A leucine, the second of an adjacent pair, marks the loop that follows an acidic helix in the acyl carrier protein from Sarumanvirus. This protein, or possibly one domain of it, is the target for an antibody Fv. All structures and effects on binding described here are computed estimates, and none has been tested experimentally.

Target: MNNVASRILGILSTELDLEPEHLSVDHSFHFSEFETALDDEFDLLSGAVVYEFMSVRDMASRIERVLA

Starting Fv: VH: QVQLVQSGGEVKKPGASVKVSCKASGYTFTDHIISWVRQAPGQGLEWMGWINPSKGTTNYEQKFQGRVTMTTDTSTGTAYMELRSLTSDDTAVYYCARIPRSSRRGPDGFGDVVWGQGTTVTVSS VL: DIQLTQSPDSLAVSLGERATINCKSSQSLTDEEVNKSYIAWYQQKPGQPPKLLIYWGSTRASGVPDRFSGSGSGTDFTLTISSLQAEDVAVYYCQQYWTRKLTFGGGTKVDIK

The predicted pose of the binder on its target:
């Protein structure tokens, strides 16, 4: 299963030790803190995604672009 | 020192298959992607696909989907590219290239690409 | 899928003169929010694998001389050799990595006039 946004939320839930109901696609994070986990999850080439402060929805959109 | 050493040249008949190897050394094999690129005589570079050794996941160029299989043996640090149903149009030099997978695993990211020496495959009747 | 068109197919330039190679993409390769272009340039000499010259559109790879520069944005990109040297005779390729499909341009052969 597994749209990109839900996979990102899963990583955040694990890394931050938060329950899933406390996370939303509209929450924003400094995604530079999760680069390794995200690159590994999505088989991303180094530098394929620039990780900055943004919402989960926006990060998902960036990753979806690379996966297309 | 990072090195990719490929298997020797091969001569094949139409309809056969070829499997090219790419032995990696000097780095943690599962940290990076292996991409395969070919070049027919007098022609440009043609990307074929890549494999992520840590997961065994692949991404093939549409032209090769169904004819190519990329695999790895992580115990030996070796990547393989098999191309089936060969025709004379498949005559080319085949390259492997190591492409960084994570920004935290190399100082320049994409700037850390390393190439194998190439493997010549000749398909003739 | 992204198509890369290089021009010219071949180029002859006198020693010490400027060589200019163009690469046009069928769609934008630039993330304007971070001002990064997902394009690389390679040099290839006969019998050798390609050598990376430029990535991120304008970043020189380690050990690449200052005479090589990359520029452009959106769909139009340029590799410039400011003062051609004898050792620069080669074929040059652009490559996009905007997507996971790492396609190349058709190549530009550079010779000395």
């Amino acid at each position: 299963m597994n749209n990109v946004a839900s996979r990102i939320l899963g990583i955040l839930s694990t890394e931050l030790d938060l329950e899933p109901e406390h996370l939303s696609v509209d929450h924003s994070f400094h995604f530079s803190e999760f680069e390794t986990a995200l690159d590994d999850e999505f088989d991303l080439l180094s530098g394929a995604v620039v990780y900055e402060f943004m919402s989960v929805r926006d990060m998902a959109s960036r990753i979806e672009r690379v996966l297309a | 020192q990072v090195q990719l050493v490929q298997s020797g040249g091969e001569v094949k008949k139409p309809g056969a298959s070829v499997k090219v190897s790419c032995k990696a050394s000097g780095y943690t094999f599962t940290d990076h992607i292996i991409s395969w690129v070919r070049q027919a005589p007098g022609q440009g570079l043609e990307w074929m696909g890549w494999i992520n050794p840590s997961k065994g996941t692949t991404n093939y160029e549409q032209k090769f989907q169904g004819r190519v299989t990329m695999t790895t043996d992580t115990s030996t640090g070796t990547a393989y590219m098999e191309l089936r149903s060969l025709t004379s149009d498949d005559t080319a030099v085949y390259y492997c290239a190591r492409i960084p997978r994570s920004s935290r695993r190399g100082p320049d990211g994409f700037g850390d690409v390393v190439w194998g020496q190439g493997t010549t495959v000749t398909v003739s009747s | 899928d992204i198509q890369l068109t290089q021009s010219p197919d071949s180029l002859a330039v006198s020693l010490g003169e400027r060589a200019t190679i163009n690469c046009k993409s069928s769609q934008s390769l630039t993330d304007e929010e971070v001002n990064k272009s997902y394009i690389a340039w390679y040099q290839q000499k006969p019998g050798q694998p390609p050598k990376l010259l430029i990535y991120w559109g304008s970043t020189r790879a380690s050990g690449v001389p200052d005479r090589f520069s990359g520029s452009g944005s959106g769909t139009d990109f340029t590799l410039t050799i400011s003062s051609l040297q004898a050792e620069d005779v080669a074929v040059y390729y652009c490559q996009q990595y905007w997507t996971r499909k790492l396609t190349f341009g058709g190549g530009t052969k550079v010779d000395i006039k």

Numbering is sequential along each chain. Antibody residues are marked VH or VL, and unmarked residues belong to the target. Each mutant is built on and compared with the reference, the best design so far. The first reference is the starting Fv, which has no reliably modeled position on the target.

## Mutant 1: VH R105Y and VL T99L

VH R105Y with VL T99L is a predicted regression from the reference. The edits replace a charge in CDR-H3 with an aromatic ring and a hydroxyl-bearing side chain in CDR-L3 with a hydrophobic one. Neither design docks convincingly, so contacts cannot explain the loss.

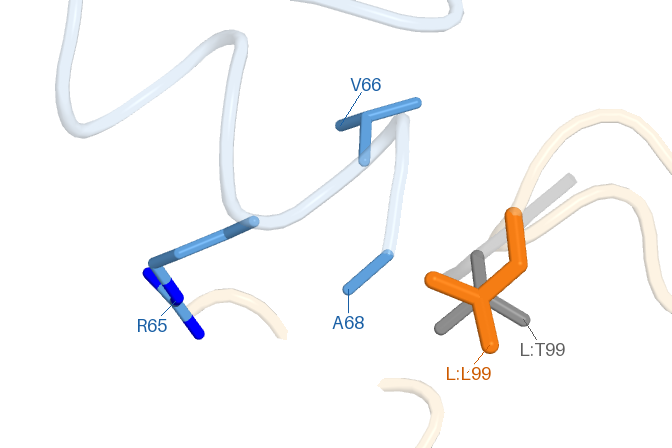
VL T99L is shown with Arg65, Val66 and Ala68, with the old side chain gray, the new one orange and target residues blue. These views use one predicted model apiece and draw its polar contacts as dashes; some don't hold up in repeat predictions, and the text doesn't count them.

## Mutant 2: VL Y38F

The VL Y38F mutant shows essentially unchanged predicted binding. The edit removes a hydroxyl from CDR-L1 and keeps the ring. With the pose still uncertain, this says little about the hydroxyl's value.

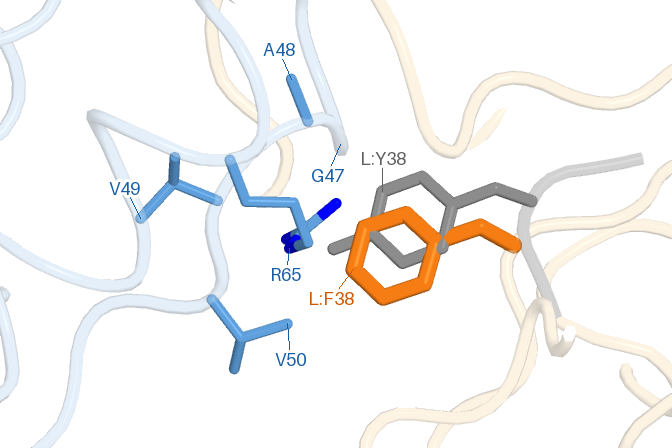
VL Y38F is shown with Gly47 through Val50 and Arg65.

## Mutant 3: VH R101P and VL Y38H

Versus the reference, the mutant with VH R101P and VL Y38H is probably the weaker binder. Proline removes a charge and restricts the CDR-H3 backbone, while histidine puts a smaller, more polar ring in CDR-L1. No dependable pose shows which matters.

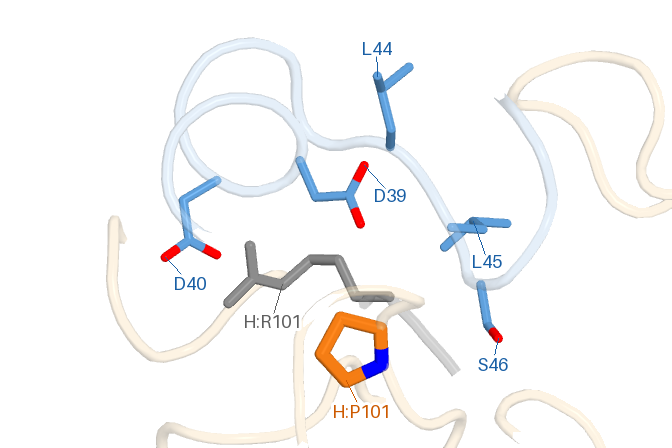
VH R101P is shown with Asp39, Asp40 and Leu44 through Ser46.

## Mutant 4: VL D31R

VL D31R is computed to be a step back. It reverses a charge in CDR-L1, but neither model is reliable enough to identify a partner for that charge. The starting Fv remains the reference.

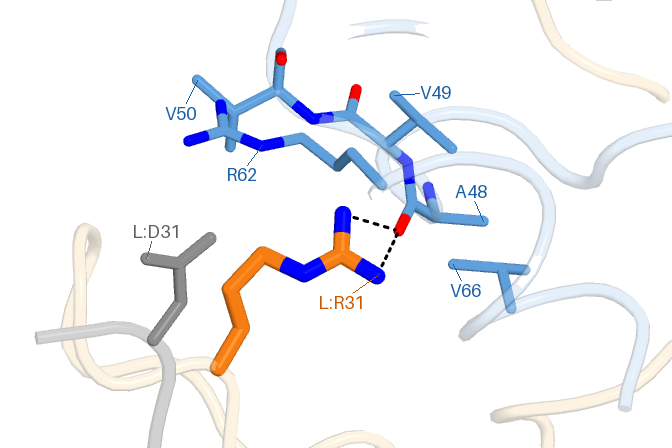
VL D31R is shown with Val50, Arg62 and Val66.

## Mutant 5: VH R104K

The VH R104K mutant shows improved predicted binding. A credible pose now emerges, with VH Lys104 of CDR-H3 just grazing Glu35 and Thr36. A positive charge suits this acidic helix, but arginine is positive too, and such light contact does not explain the gain. This mutant becomes the reference.

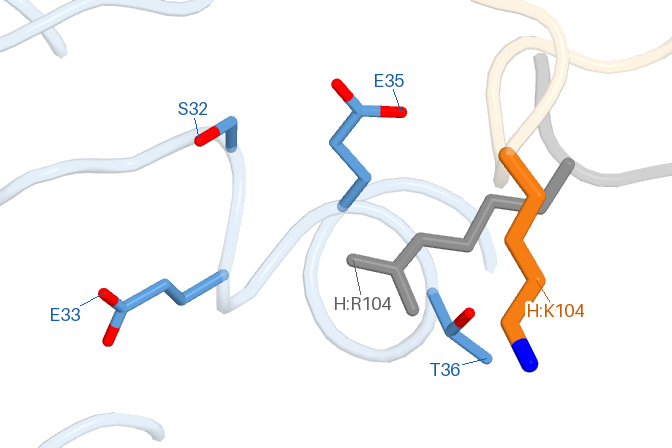
VH R104K is shown with Ser32, Glu33, Glu35 and Thr36.

## Mutant 6: VH S102L and VH G109L

Versus the reference, the mutant with VH S102L and VH G109L is probably an equally good binder. In CDR-H3, VH Ser102 only brushes Asp39 and Ser46, whereas leucine rests against Tyr51. VH Leu109 packs against Ser46 and Gly47 but lacks the glycine's backbone hydrogen bond to Ser46.

Elsewhere, VL Arg100 gains a hydrogen bond to the Asp43 backbone, and VL Tyr38 loses one to the Ala48 backbone. Gains and losses may cancel, and neither edit is kept.

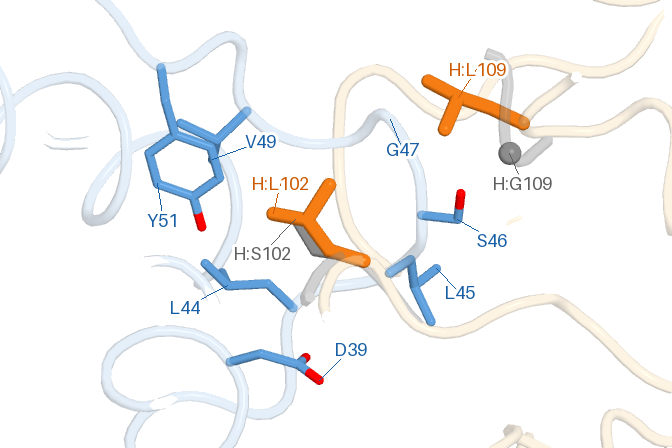
VH S102L and VH G109L are shown with Asp39, Ser46, Gly47 and Tyr51.

## Mutant 7: VL W98L

VL W98L is a predicted regression. In the reference, VL Trp98 of CDR-L3 lies against Arg65 and hydrogen-bonds to it through its own backbone. With leucine, the pose becomes uncertain. A broad aromatic ring is a good partner for arginine, and the smaller aliphatic side chain probably cannot replace it.

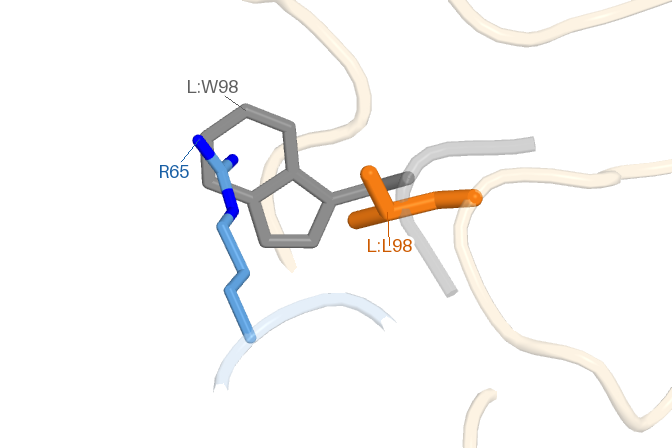
VL W98L is shown with Arg65.

## Mutant 8: VH S103G and VL T99N

The mutant with VH S103G and VL T99N shows reduced predicted binding. VH Ser103 has only glancing contact with Glu35 and Asp39, as does VL Thr99 with Arg65 and Val66, yet the mutant has no dependable pose. Altered loop shape or flexibility may be responsible, though the edits cannot be separated.

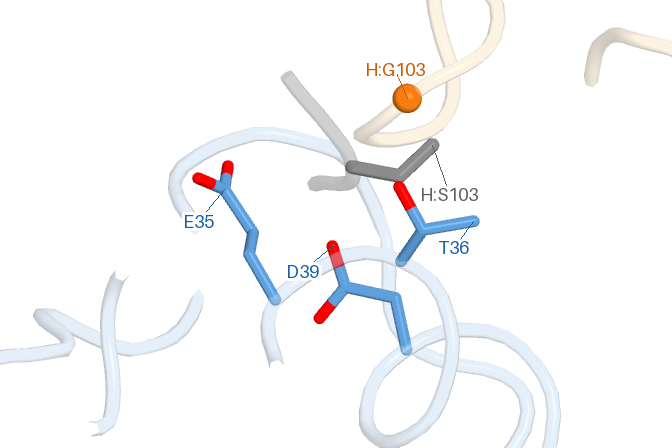
VH S103G is shown with Glu35, Thr36 and Asp39.

## Mutant 9: VH G106S

The VH G106S mutant probably binds about as well as the reference. The CDR-H3 glycine has no consistent target contact, and serine merely skims Ser46, while VL Tyr38 gains packing against Gly47. The position appears peripheral, and the edit is not kept.

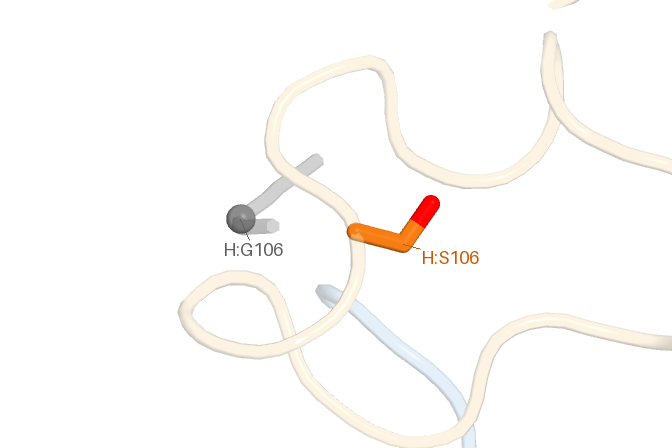
VH G106S is shown with the old binder laid onto the new pose, with no target residue close enough to draw.

## Mutant 10: VL R100Q

VL R100Q is a large predicted improvement. In CDR-L3, arginine hydrogen-bonds to the Phe42 backbone and packs against Leu67. Glutamine instead bonds to the backbones of Asp43 and Leu45 and nestles against Leu44, Leu45 and Val66. The main-chain hydrogen bond with Val66 persists.

A shorter, neutral amide can both donate and accept hydrogen bonds, which plausibly suits a loop backbone flanked by hydrophobic side chains. VH also gains contacts: VH Thr57 packs against Asp43, VH Pro100 against Ser46, and VH Ser102 hydrogen-bonds to Glu35. This mutant becomes the reference.

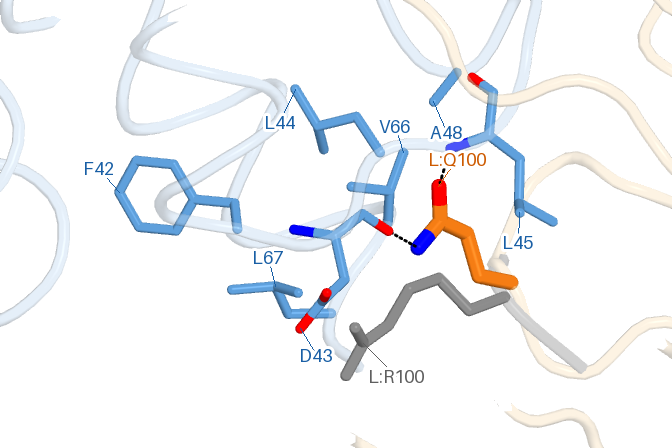
VL R100Q is shown with Phe42 through Leu45, Val66 and Leu67.

## Mutant 11: VH S102G and VL Q100R

The mutant with VH S102G and VL Q100R shows sharply reduced predicted binding. Glycine gives up the serine's hydrogen bonds to Glu35, Tyr51 and the Leu44 backbone, along with its packing against Asp39 and Leu44, and makes only a backbone bond to Ser46. VL Arg100 returns to Phe42 and Leu67.

VH Lys55 gains a bond to the Glu41 backbone, but VH Thr57, VH Pro100 and VH Arg101 all lose packing. Given mutant 10, the reversion probably explains much of the decline, leaving the glycine's share unknown.

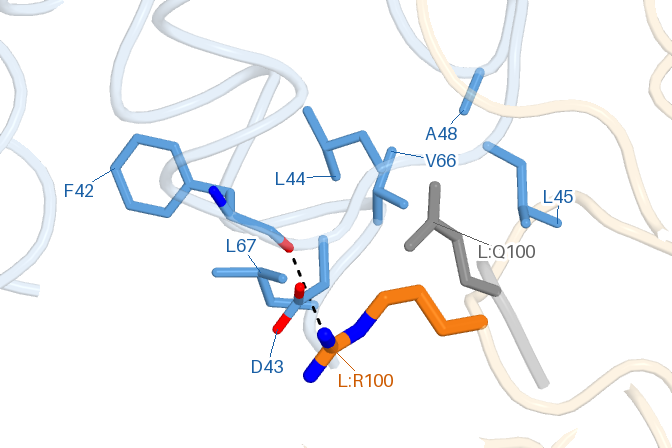
VL Q100R is shown with Phe42 through Leu45, Val66 and Leu67.

## Mutant 12: VH R105I and VL L102I

Versus the reference, the mutant with VH R105I and VL L102I is probably the weaker binder. VH Arg105 forms a salt bridge with Glu35, whereas isoleucine finds no lasting contact. In CDR-L3, VL Leu102 packs against Leu45, which its differently branched isomer scarcely reaches.

VH Trp50 gains packing against Leu45, and VH Ser103 replaces VH Ser102 in bonding to Glu35. However, VH Arg101 loses its salt bridge with Asp39, and VL Glu33 approaches the like-charged Asp58. Poorer charge pairing and looser packing could both contribute.

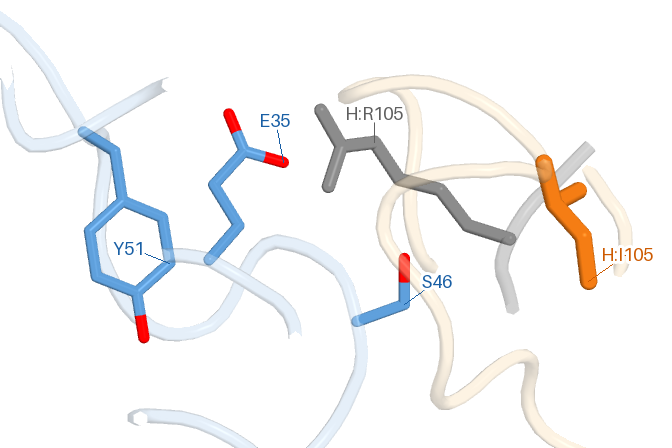
VH R105I is shown with Glu35, Ser46 and Tyr51.

## Mutant 13: VH R101H and VL Q100Y

VH R101H with VL Q100Y is a large predicted regression. The reference uses VH Arg101 for salt bridges with Asp39 and Asp40, and VL Gln100 to hold the loop backbone. The mutant has no reliable pose. Histidine is shorter than arginine and mostly uncharged, while tyrosine may be too bulky for the glutamine's niche, so either could be responsible.

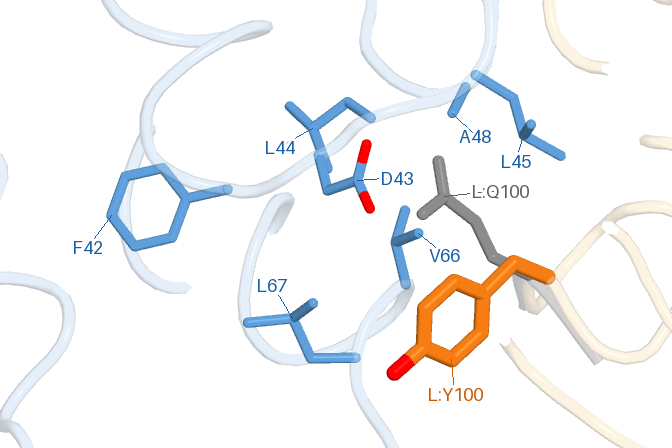
VL Q100Y is shown with Phe42 through Leu45, Val66 and Leu67.

## Mutant 14: VH K55R

The VH K55R mutant shows about the same predicted binding. At this CDR-H2 position, both side chains pack against Asp43, form a salt bridge with it and hydrogen-bond to the Asp40 backbone. Arginine adds packing against Asp40, but either positive residue appears to serve. The reference is unchanged.

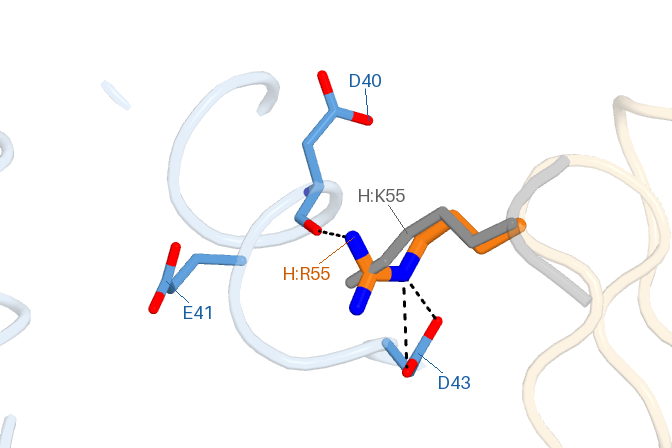
VH K55R is shown with Asp40, Glu41 and Asp43.

## Mutant 15: VH K55R and VH S102F

Versus the reference, the mutant with VH K55R and VH S102F is probably the stronger binder. VH Arg55 keeps the bonds to Asp40 and Asp43. Phenylalanine sacrifices the serine's hydrogen bonds to Glu35 and Tyr51 but retains the main-chain bond with Leu44, and it packs against Glu35, Asp39, Leu44, Leu45, Val49 and Tyr51.

Around it, VH Trp50 shifts from Asp43 to Leu45, the VH Phe110 backbone bonds to Ser46, and VL Lys36 meets Val50, while VL Tyr38 loses contacts with Gly47 and Ala48. Since VH K55R alone is neutral, the gain most likely comes from the ring filling a largely hydrophobic recess. Leucine here brings no net gain in mutant 6, although its background and companion edit differ. Both edits are kept.

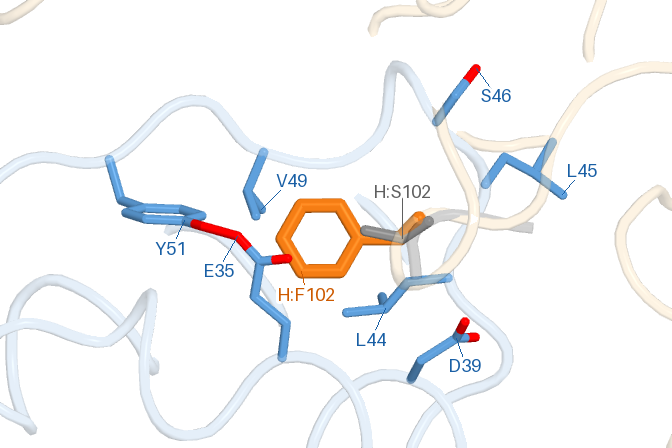
VH S102F is shown with Glu35, Asp39, Leu44, Leu45, Val49 and Tyr51.

## What the target wants

The best design is mutant 15, carrying VH K55R, VH S102F, VH R104K and VL R100Q. Its predicted binding is far better than that of the starting Fv, and its interface is modeled with moderate confidence.

Final Fv: VH: QVQLVQSGGEVKKPGASVKVSCKASGYTFTDHIISWVRQAPGQGLEWMGWINPSRGTTNYEQKFQGRVTMTTDTSTGTAYMELRSLTSDDTAVYYCARIPRFSKRGPDGFGDVVWGQGTTVTVSS VL: DIQLTQSPDSLAVSLGERATINCKSSQSLTDEEVNKSYIAWYQQKPGQPPKLLIYWGSTRASGVPDRFSGSGSGTDFTLTISSLQAEDVAVYYCQQYWTQKLTFGGGTKVDIK

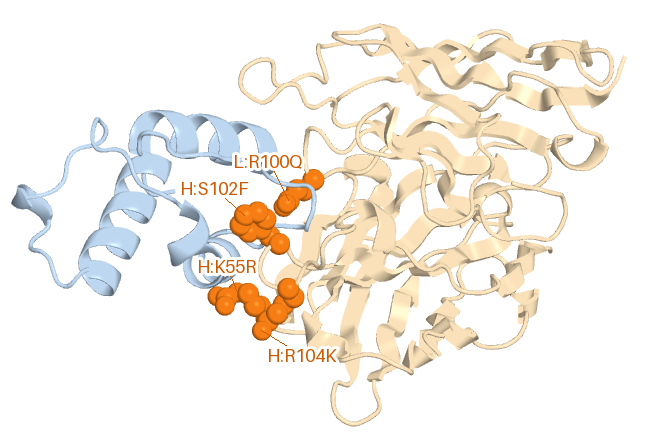
The whole final complex is shown with the target pale blue, the binder pale orange and side chains that differ from the start as orange spheres.

The predictions favor a close hold on the loop from Asp43 to Tyr51. The clearest preferences are a neutral amide at VL 100 to bond with its backbone and an aromatic ring at VH 102 to pack among its hydrophobic residues. VH Ile33, VH Trp50 and VL Leu102 enclose Leu45, while VL Trp56 covers Gly47 and Val50.

Around this core, the models favor complementary charges: VH Arg101 for Asp39 and Asp40, VH Arg105 for Glu35, lysine or arginine at VH 55 for Asp43, and VL Asp31 for Arg62. They also favor tryptophan at VL 98 against Arg65 and, for reasons the contacts leave unclear, lysine at VH 104.

They argue against arginine at VL 100, leucine at VL 98 and charge reversal at VL 31. Tyrosine at VL 100, glycine at VH 102 or VH 103, and removal of the arginine at VH 101 or VH 105 also look unfavorable, though that evidence comes only from paired edits.